Reshaping a nanobody against ribosome-binding factor A

The target is ribosome-binding factor A from a Chloroflexota bacterium: MSERRRQRVAEEIQRRASQFIREELKDPRLGFLTITGVDINSDLTHAILHVSVMGTEEEQRETMRTLQRAKGLIKRDIGDWLQIRTVPDIAFRHDTSIERGTRILQIMNTLEQEDGANAGT

The starting binder is a 124-residue nanobody: QVKLEESGGGSVQTGGSLRLTCAASGRTSSISAMGWFRQAPGKEREFVSGIRLKSGKIGYADSVKGRFTISRDNAKNTVDLQMNSLKPEDTAIYYCAAIIPLEGAGGGVAILYWGQGTQVTVSS

Here is the predicted structure of the unmutated complex.
């Protein structure tokens, strides 16, 4: 399968999984997270979603557990959305390799929201 | 959907300069921040610089402060990284990144999009 096709499928999985997590998972243990990338194998049978999570180590662990519990629902939703014959198995991996830089970008996004709420200015 | 395309990479001698450009296309109005990361051979991808598109607030990694300058052009939907006083340690693939926060109930989810990368090589 071409690299272009693999990349497009990975991008769609990233987008759809993010949307499902935001809209359908109503678990209060789910913290702030960013899906930083998706690796998918050449025959589309396995996808690894890389996740950066804000918060304490315990909050990060709880978020990852919540995602692991929901991976079957996420796989099903992706299958319905993409209309593909073989739906990849979904795994979540805590992305610590670029966490500091991703956190800076996440903080910049959060600060923009907080700046907008700043009183007196 | 957002697409990011980097350009401006190449080879330069120590002390030289390069300017990288990242062009964003698609739903660019949903991007809250853009930035640059780099990955040297055998190393993990690391943050270089970022800019919040609404406020213009900027951040730099300590290793590039004073040498690199990030800027944006909202009319062209581009973010540039001016790299001066380049060192062999700056040799890496440079990736553009964009953060898109998701709107709606639940909160707290964002997507990080990556460009394809552009090679920067600094020779002694």
């Amino acid at each position: 399968m071409s690299e272009r096709r693999r990349q497009r499928v990975a991008e769609e999985i990233q987008r759809r999984a993010s949307q499902f997590i935001r809209e359908e998972l109503k678990d209060p243990r789910l913290g702030f997270l960013t899906i930083t990338g998706v690796d998918i194998n050449s025959d589309l049978t396995h996808a690894i979603l890389h996740v950066s999570v804000m918060g304490t180590e315990e909050e990060q662990r709880e978020t990852m557990r919540t995602l692991q519990r929901a991976k079957g629902l996420i796989k099903r939703d992706i299958g319905d959305w993409l209309q593909i014959r073989t739906v990849p198995d979904i795994a979540f991996r805590h992305d610590t390799s670029i966490e500091r830089g991703t956190r800076i970008l996440q903080i910049m996004n959060t600060l923009e929201q907080e700046d907008g709420a700043n009183a007196g200015t | 959907q957002v697409k990011l395309e980097e350009s401006g990479g190449g080879s330069v001698q120590t002390g030289g300069s390069l300017r990288l450009t990242c062009a964003a296309s698609g739903r660019t109005s949903s991007i809250s921040a853009m930035g640059w990361f780099r990955q040297a051979p055998g190393k993990e991808r690391e943050f270089v610089s970022g800019i919040r598109l609404k406020s213009g607030k900027i951040g730099y990694a300590d290793s590039v402060k004073g040498r690199f300058t990030i800027s944006r052009d909202n009319a062209k939907n581009t973010v540039d990284l001016q790299m001066n006083s380049l060192k062999p340690e700056d040799t890496a693939i440079y990736y553009c990144a964009a953060i898109i926060p998701l709107e709606g109930a639940g909160g707290g989810v964002a997507i990080l999009y990556w460009g394809q990368g552009t090679q920067v090589t600094v020779s002694s």

The site has two parts. The nanobody's CDR3 loop pairs backbone to backbone with the target strand L33 to T36 and touches a helix carrying Q14, S18 and R22. Its framework, CDR1 and CDR2 meet another stretch of the target, from S97 to D115. Numbering runs sequentially along each chain, with no antibody scheme.

All structures and outcomes here are computed, and none has been measured. Each variant changes the best nanobody so far, called the template, and is compared with it.

For A97→P/G106→R/G108→V/A110→Y, the prediction is a decrease in binding. In the template, G108 and A110 hydrogen-bond through their backbones to the target strand, while A97 and G106 contribute little direct contact. The variant has no reliable pose. Larger side chains may disturb the strand pairing, or proline may distort the base of the loop.

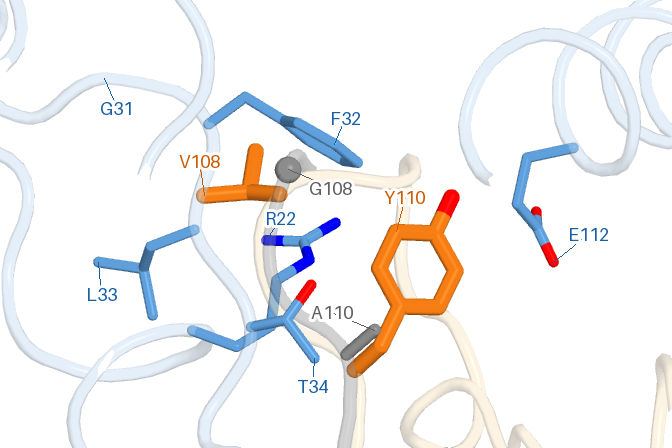
A110→Y and G108→V near target F32, L33 and T34, with old side chains gray, new ones orange and target residues blue. In every panel, a dashed line is a polar contact in that particular model; the discussion ignores those that don't recur across predictions.

Taken as a whole, the K57→S/A110→I/L112→H variant is predicted to bind far less tightly than the template. K57 only grazes the target, but A110 and L112 both pair with its I35, and L112 also rests against its T36. The model cannot place this variant with confidence, so disruption along the strand is only a plausible guess.

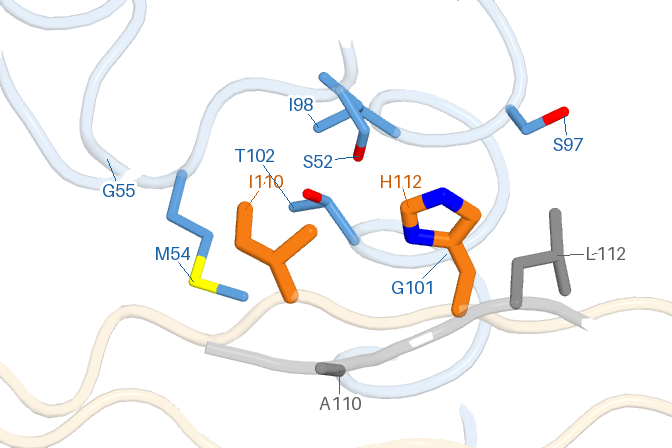
L112→H and A110→I with target S97, I98, G101 and T102.

If V109→Y is made, predicted binding is much poorer. This single change replaces a compact valine nestled against target S18, R22 and L33, and no dependable pose remains. The space between helix and strand probably cannot take an aromatic ring.

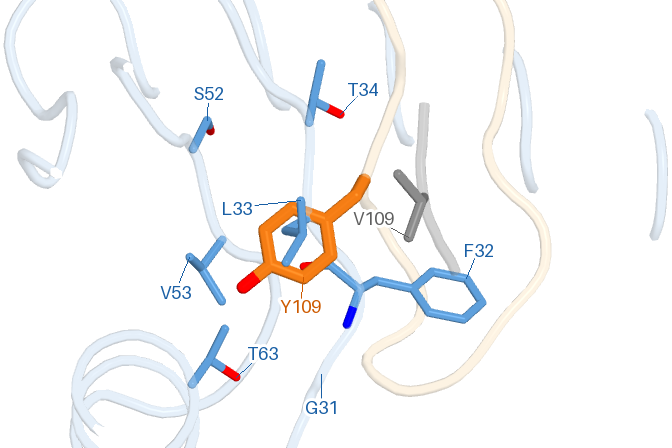
V109→Y laid onto the earlier design's pose, with target F32, L33 and T34.

P101→L/G108→E/A110→K is expected to weaken binding greatly. P101 only brushes target N109, while the other changes put long, charged side chains on residues that pair with the strand. Burying such charges can be costly, but without a trustworthy pose the cause stays open. The starting design remains the template.

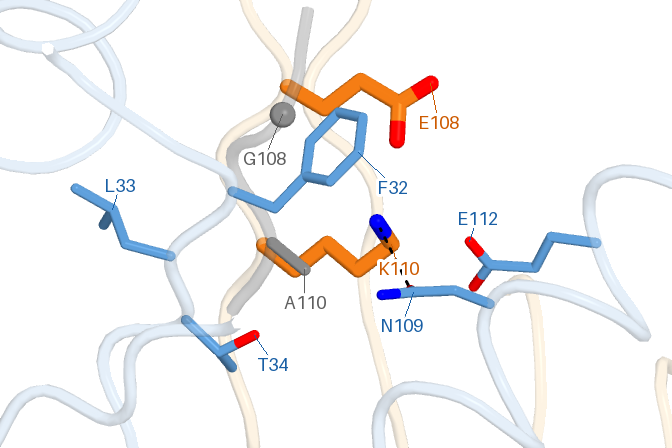
A110→K and G108→E near target F32, L33 and T34.

Once P101→V/E103→R/G108→R/A110→G is in the sequence, predicted affinity is higher. V101 settles against target F32 and N109, where proline made little contact. R108 gives up glycine's backbone bond to target L33 but lies against F32 and hydrogen-bonds to Q113. G110 keeps the strand pairing. R103 loses a backbone bond to target R22, while the binder's G106 gains one. Covering the hydrophobic F32 may be what helps, though no change is tested alone. This becomes the template.

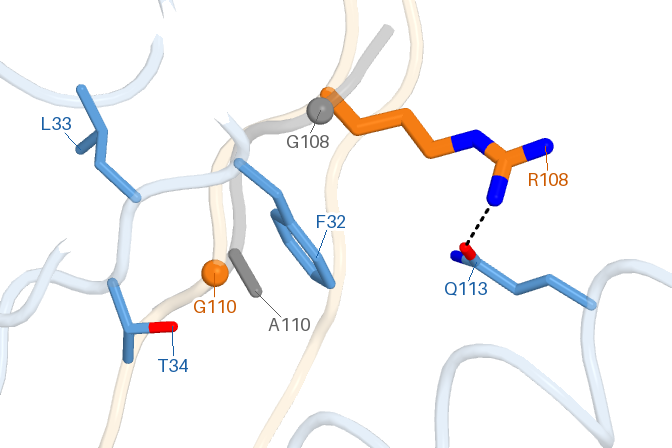
A110→G and G108→R with target F32, L33, T34 and Q113.

G59→S/L102→W/G110→L comes back with predicted affinity sharply down. G59 hardly meets the target, L102 sits against its S18 and R22, and G110 pairs with its strand. No convincing pose emerges, perhaps because tryptophan and leucine add too much bulk to a closely fitted loop.

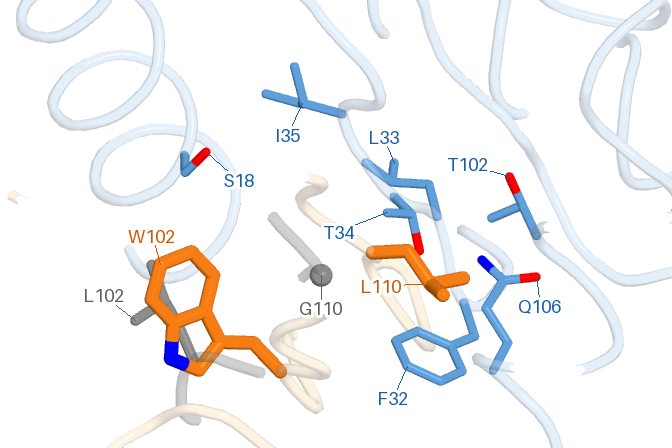
G110→L and L102→W laid onto the earlier design's pose, with target S18, F32, T34 and Q106.

For G107→R, the prediction is an increase in binding. Glycine merely skims target R22, whereas arginine lies along R22 and L30 and hydrogen-bonds to the backbone of the target's L25, D27 and L30. Its long side chain and several hydrogen-bond donors seem well suited to the carbonyls of this loop. The backbone bond to target R22 also passes from G106 to R103. This isolated change is carried forward.

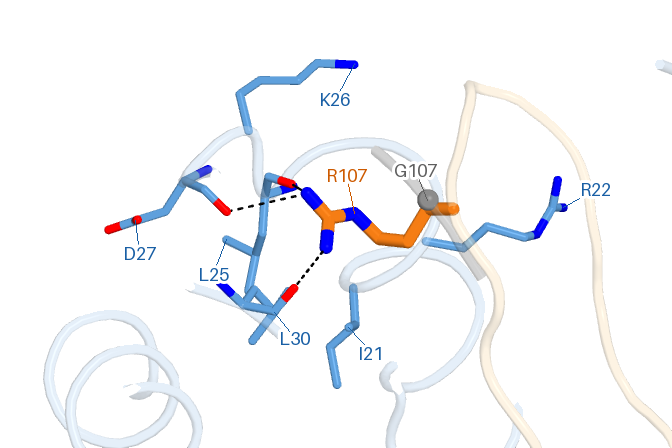
G107→R with target R22, L25, D27 and L30.

The R52→V/R103→S/G110→L variant is computed to bind far less tightly than the template. V52 still touches target M108 and E112, but loses arginine's salt bridge to E112 and its bonds to the helix backbone. S103 keeps the bond to target R22 but leaves Q113. L110 preserves the strand pairing and adds contact with target F32, T34 and Q106, while V101 loses F32 and R107 loses its bond to L30. Leucine can fit here, then, but possibly by displacing its neighbors.

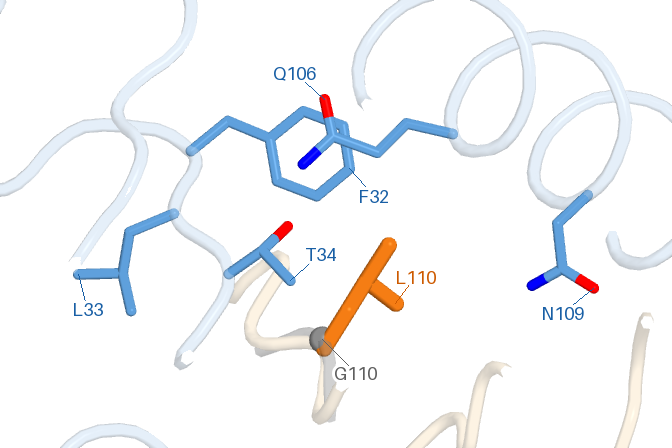
G110→L with target F32, T34, Q106 and N109.

If S32→N/S55→R/G104→S is made, binding is predicted to be better. N32 keeps serine's hydrogen bond to target N109. R55 trades a hydrogen bond to target E112 for a salt bridge with D115, a natural match at this acidic end of the helix. S104 hydrogen-bonds to target R22, which glycine scarcely reached, although R103 loses its own bond there. The new polar pairings are the likeliest explanation, and all three changes enter the template.

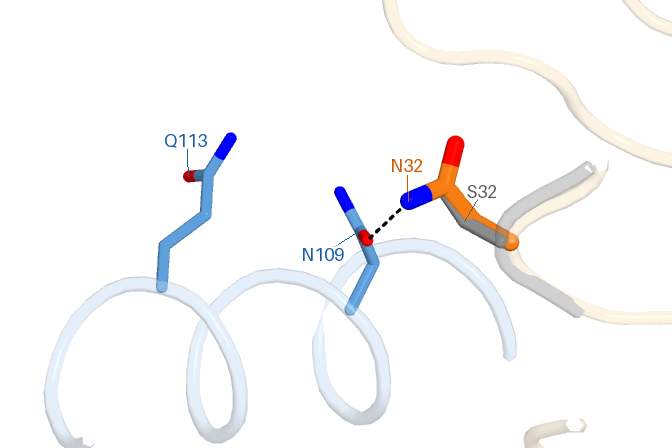
S32→N with target N109 and Q113.

N32→D/R55→S/R107→Y is expected to weaken binding substantially. D32 still touches target N109 but no longer hydrogen-bonds to it, and S55 gives up the D115 salt bridge. Y107 contacts only target K26, abandoning arginine's network with L25, D27 and L30. Bonds gained by the binder's R103 and L112 apparently cannot offset these losses.

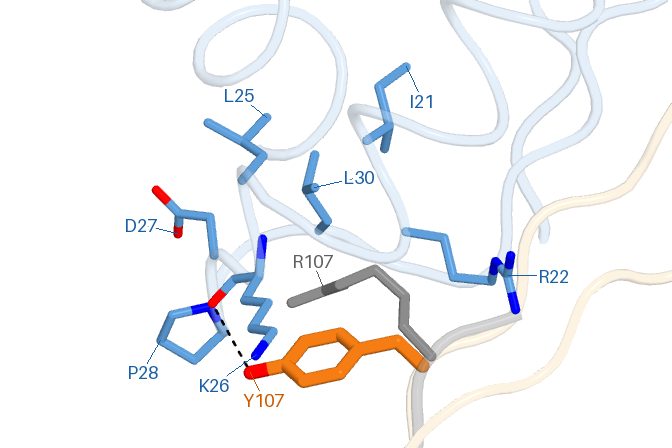
R107→Y with target R22, L25, K26, D27 and L30.

With N32→K/V101→A/Y113→F in the sequence, predicted affinity is lower. K32 loses the hydrogen bond to target N109, and the shorter A101 falls away from target F32 and only grazes N109. Binder position 113 is peripheral with either ring, which suggests that the first two changes account for the drop.

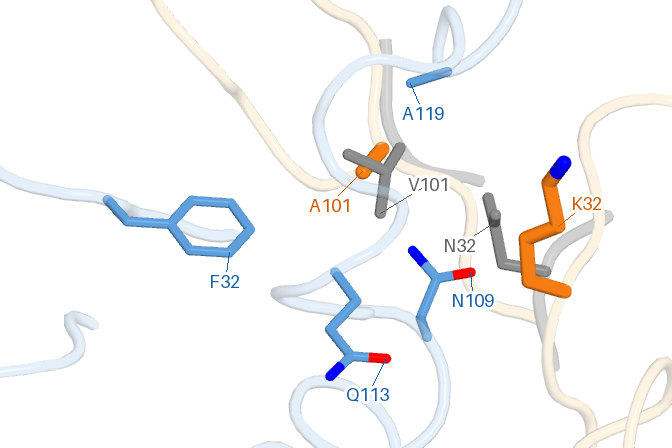
N32→K and V101→A with target F32, N109 and Q113.

I100→E comes back with predicted affinity down. Neither side chain makes steady contact with the target, and the only contact lost is between the binder's V109 and target I35. Direct contacts explain little here. Isoleucine may support the shape of CDR3 in a way that charged glutamate cannot.

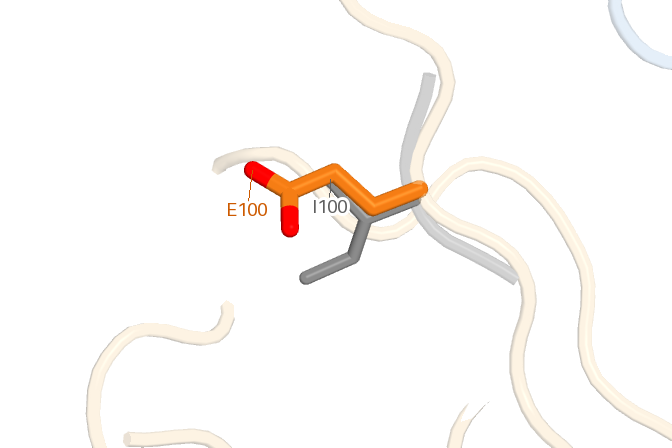
I100→E, with no target residue close enough to be drawn.

For R52→G/R55→G/S104→T/L112→K, the prediction is a large decrease in binding. The glycines remove most of CDR2's hold on target M108, L111, E112 and D115. T104 keeps the hydrogen bond to target R22, and K112 keeps leucine's contacts with the strand. The pose shifts, and the framework's F37, E44 and R45 lose their contacts with target S97 and I98. The missing arginines are the main suspects.

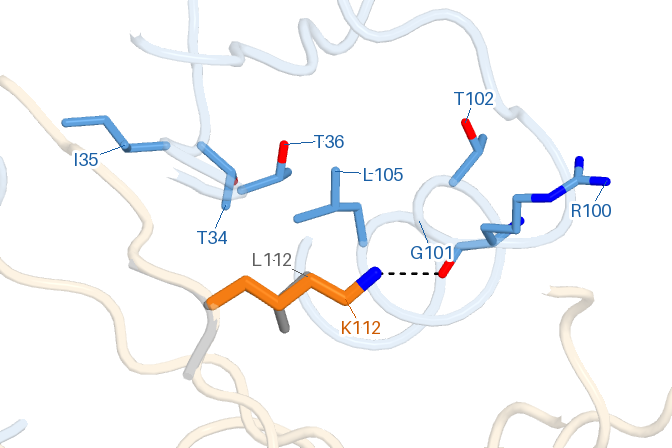
L112→K with target T34, I35, T36 and L105.

The R52→K/I99→R/L102→V/I111→L variant is predicted to bind less tightly than the template. K52 forms a salt bridge with target D115, but loses arginine's bond to the M108 backbone and its contact with L111 and E112. R99 adds a hydrogen bond to target T34, V102 stays on R22, and the binder's L111 adds contact with I35. Meanwhile N32 leaves target N109 and K54 leaves E112. The lost contacts with the helix seem to outweigh the gains.

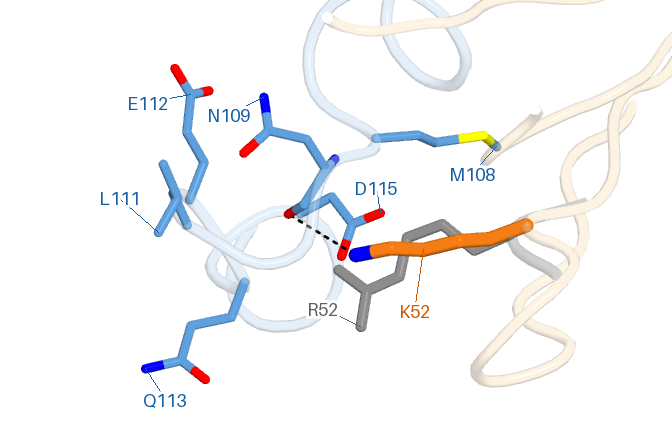
R52→K with target M108, N109, L111, E112 and D115.

If I51→F/R107→H/V109→E/G110→L is made, modelled binding is much poorer. I51 is marginal to the interface, but the other changes replace the arginine holding the target loop, the valine beside target I21 and I35, and the glycine on the strand. No reliable pose is found. A charge in valine's largely hydrophobic niche is one of several possible causes.

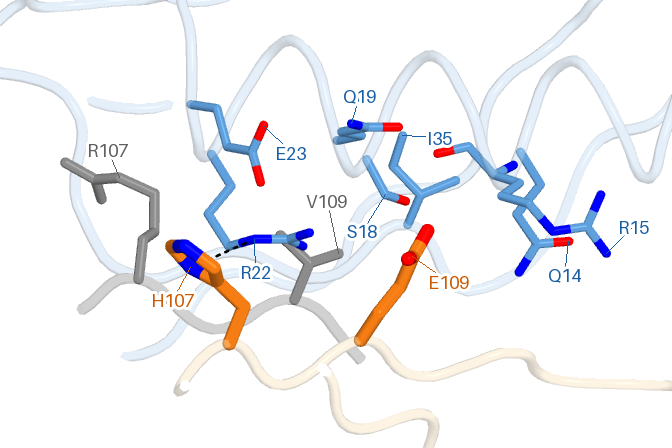
V109→E and R107→H with target S18, R22 and I35.

I58→T is expected to leave binding about as it is. Both side chains only brush target M108. Nearby, N32 and R52 lose hydrogen bonds to the helix, while R52 gains a salt bridge with target E112 and the binder's A33 meets N109. These shifts appear to cancel, and the template keeps I58.

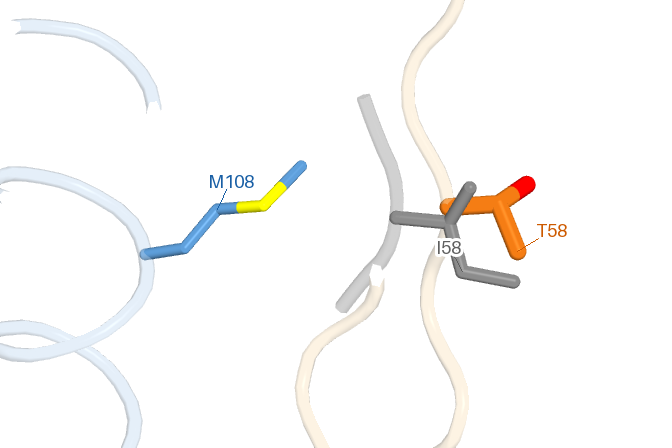
I58→T beside target M108.

Once K54→N/I99→Y/R107→V is in the sequence, predicted affinity is lower. N54 loses lysine's contact with target E112. Y99 keeps isoleucine's contacts with target L105 and Q106 and adds a hydrogen bond to T34. V107 touches only target K26, and its side chain cannot donate hydrogen bonds to the loop. The pose shifts, and N32 and S104 lose their hydrogen bonds too. Losing R107 probably contributes, given its predicted benefit on its own.

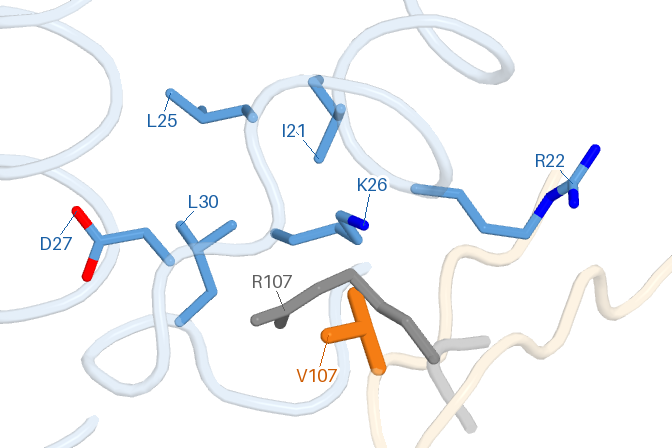
R107→V with target R22, L25, K26, D27 and L30.

The best design overall carries S32→N/S55→R/P101→V/E103→R/G104→S/G107→R/G108→R/A110→G. It is predicted to bind far better than the start, with moderate confidence in the modelled interface.

Its sequence is: QVKLEESGGGSVQTGGSLRLTCAASGRTSSINAMGWFRQAPGKEREFVSGIRLKRGKIGYADSVKGRFTISRDNAKNTVDLQMNSLKPEDTAIYYCAAIIVLRSAGRRVGILYWGQGTQVTVSS

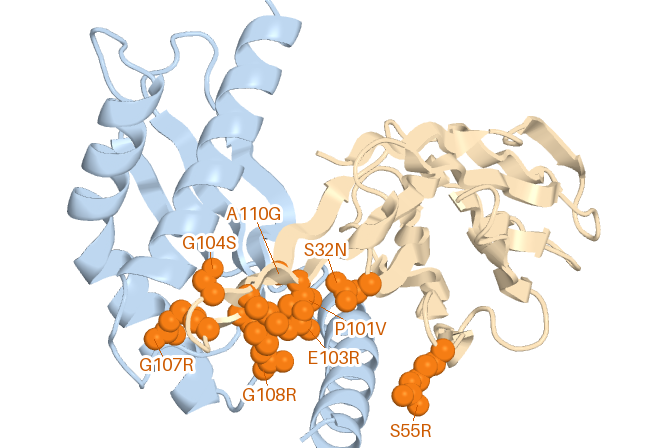
The whole final complex, with the target pale blue, the binder pale orange and the side chains that differ from the start as orange spheres.

Against this target, the predictions favor a CDR3 that pairs with the strand at L33 and I35 through binder positions 110 and 112. Small residues look safest at 110, since every variant with something larger than alanine there fares worse, though always alongside other changes. Position 109 suits a compact hydrophobic side chain such as valine. The clearest single gain is arginine at 107, bonding to the backbone of the target's L25 to L30 loop. With less certain individual credit, the predictions also favor V101 and R108 against target F32, and a small hydroxyl side chain at 104 for target R22.

Along the target's S97 to D115 stretch, they favor a hydrogen-bonding residue at binder position 32 for N109, and long, basic side chains at 52, 54 and 55 facing M108, E112 and D115. The framework's F37, F47 and W114 supply aromatic cover for the target's I98 to L105 patch. The things to avoid are an aromatic ring at 109, bulk or charge at 110, replacing the arginines at 52, 55 and 107, and glutamate at 100, a position that seems to matter without steadily touching the target.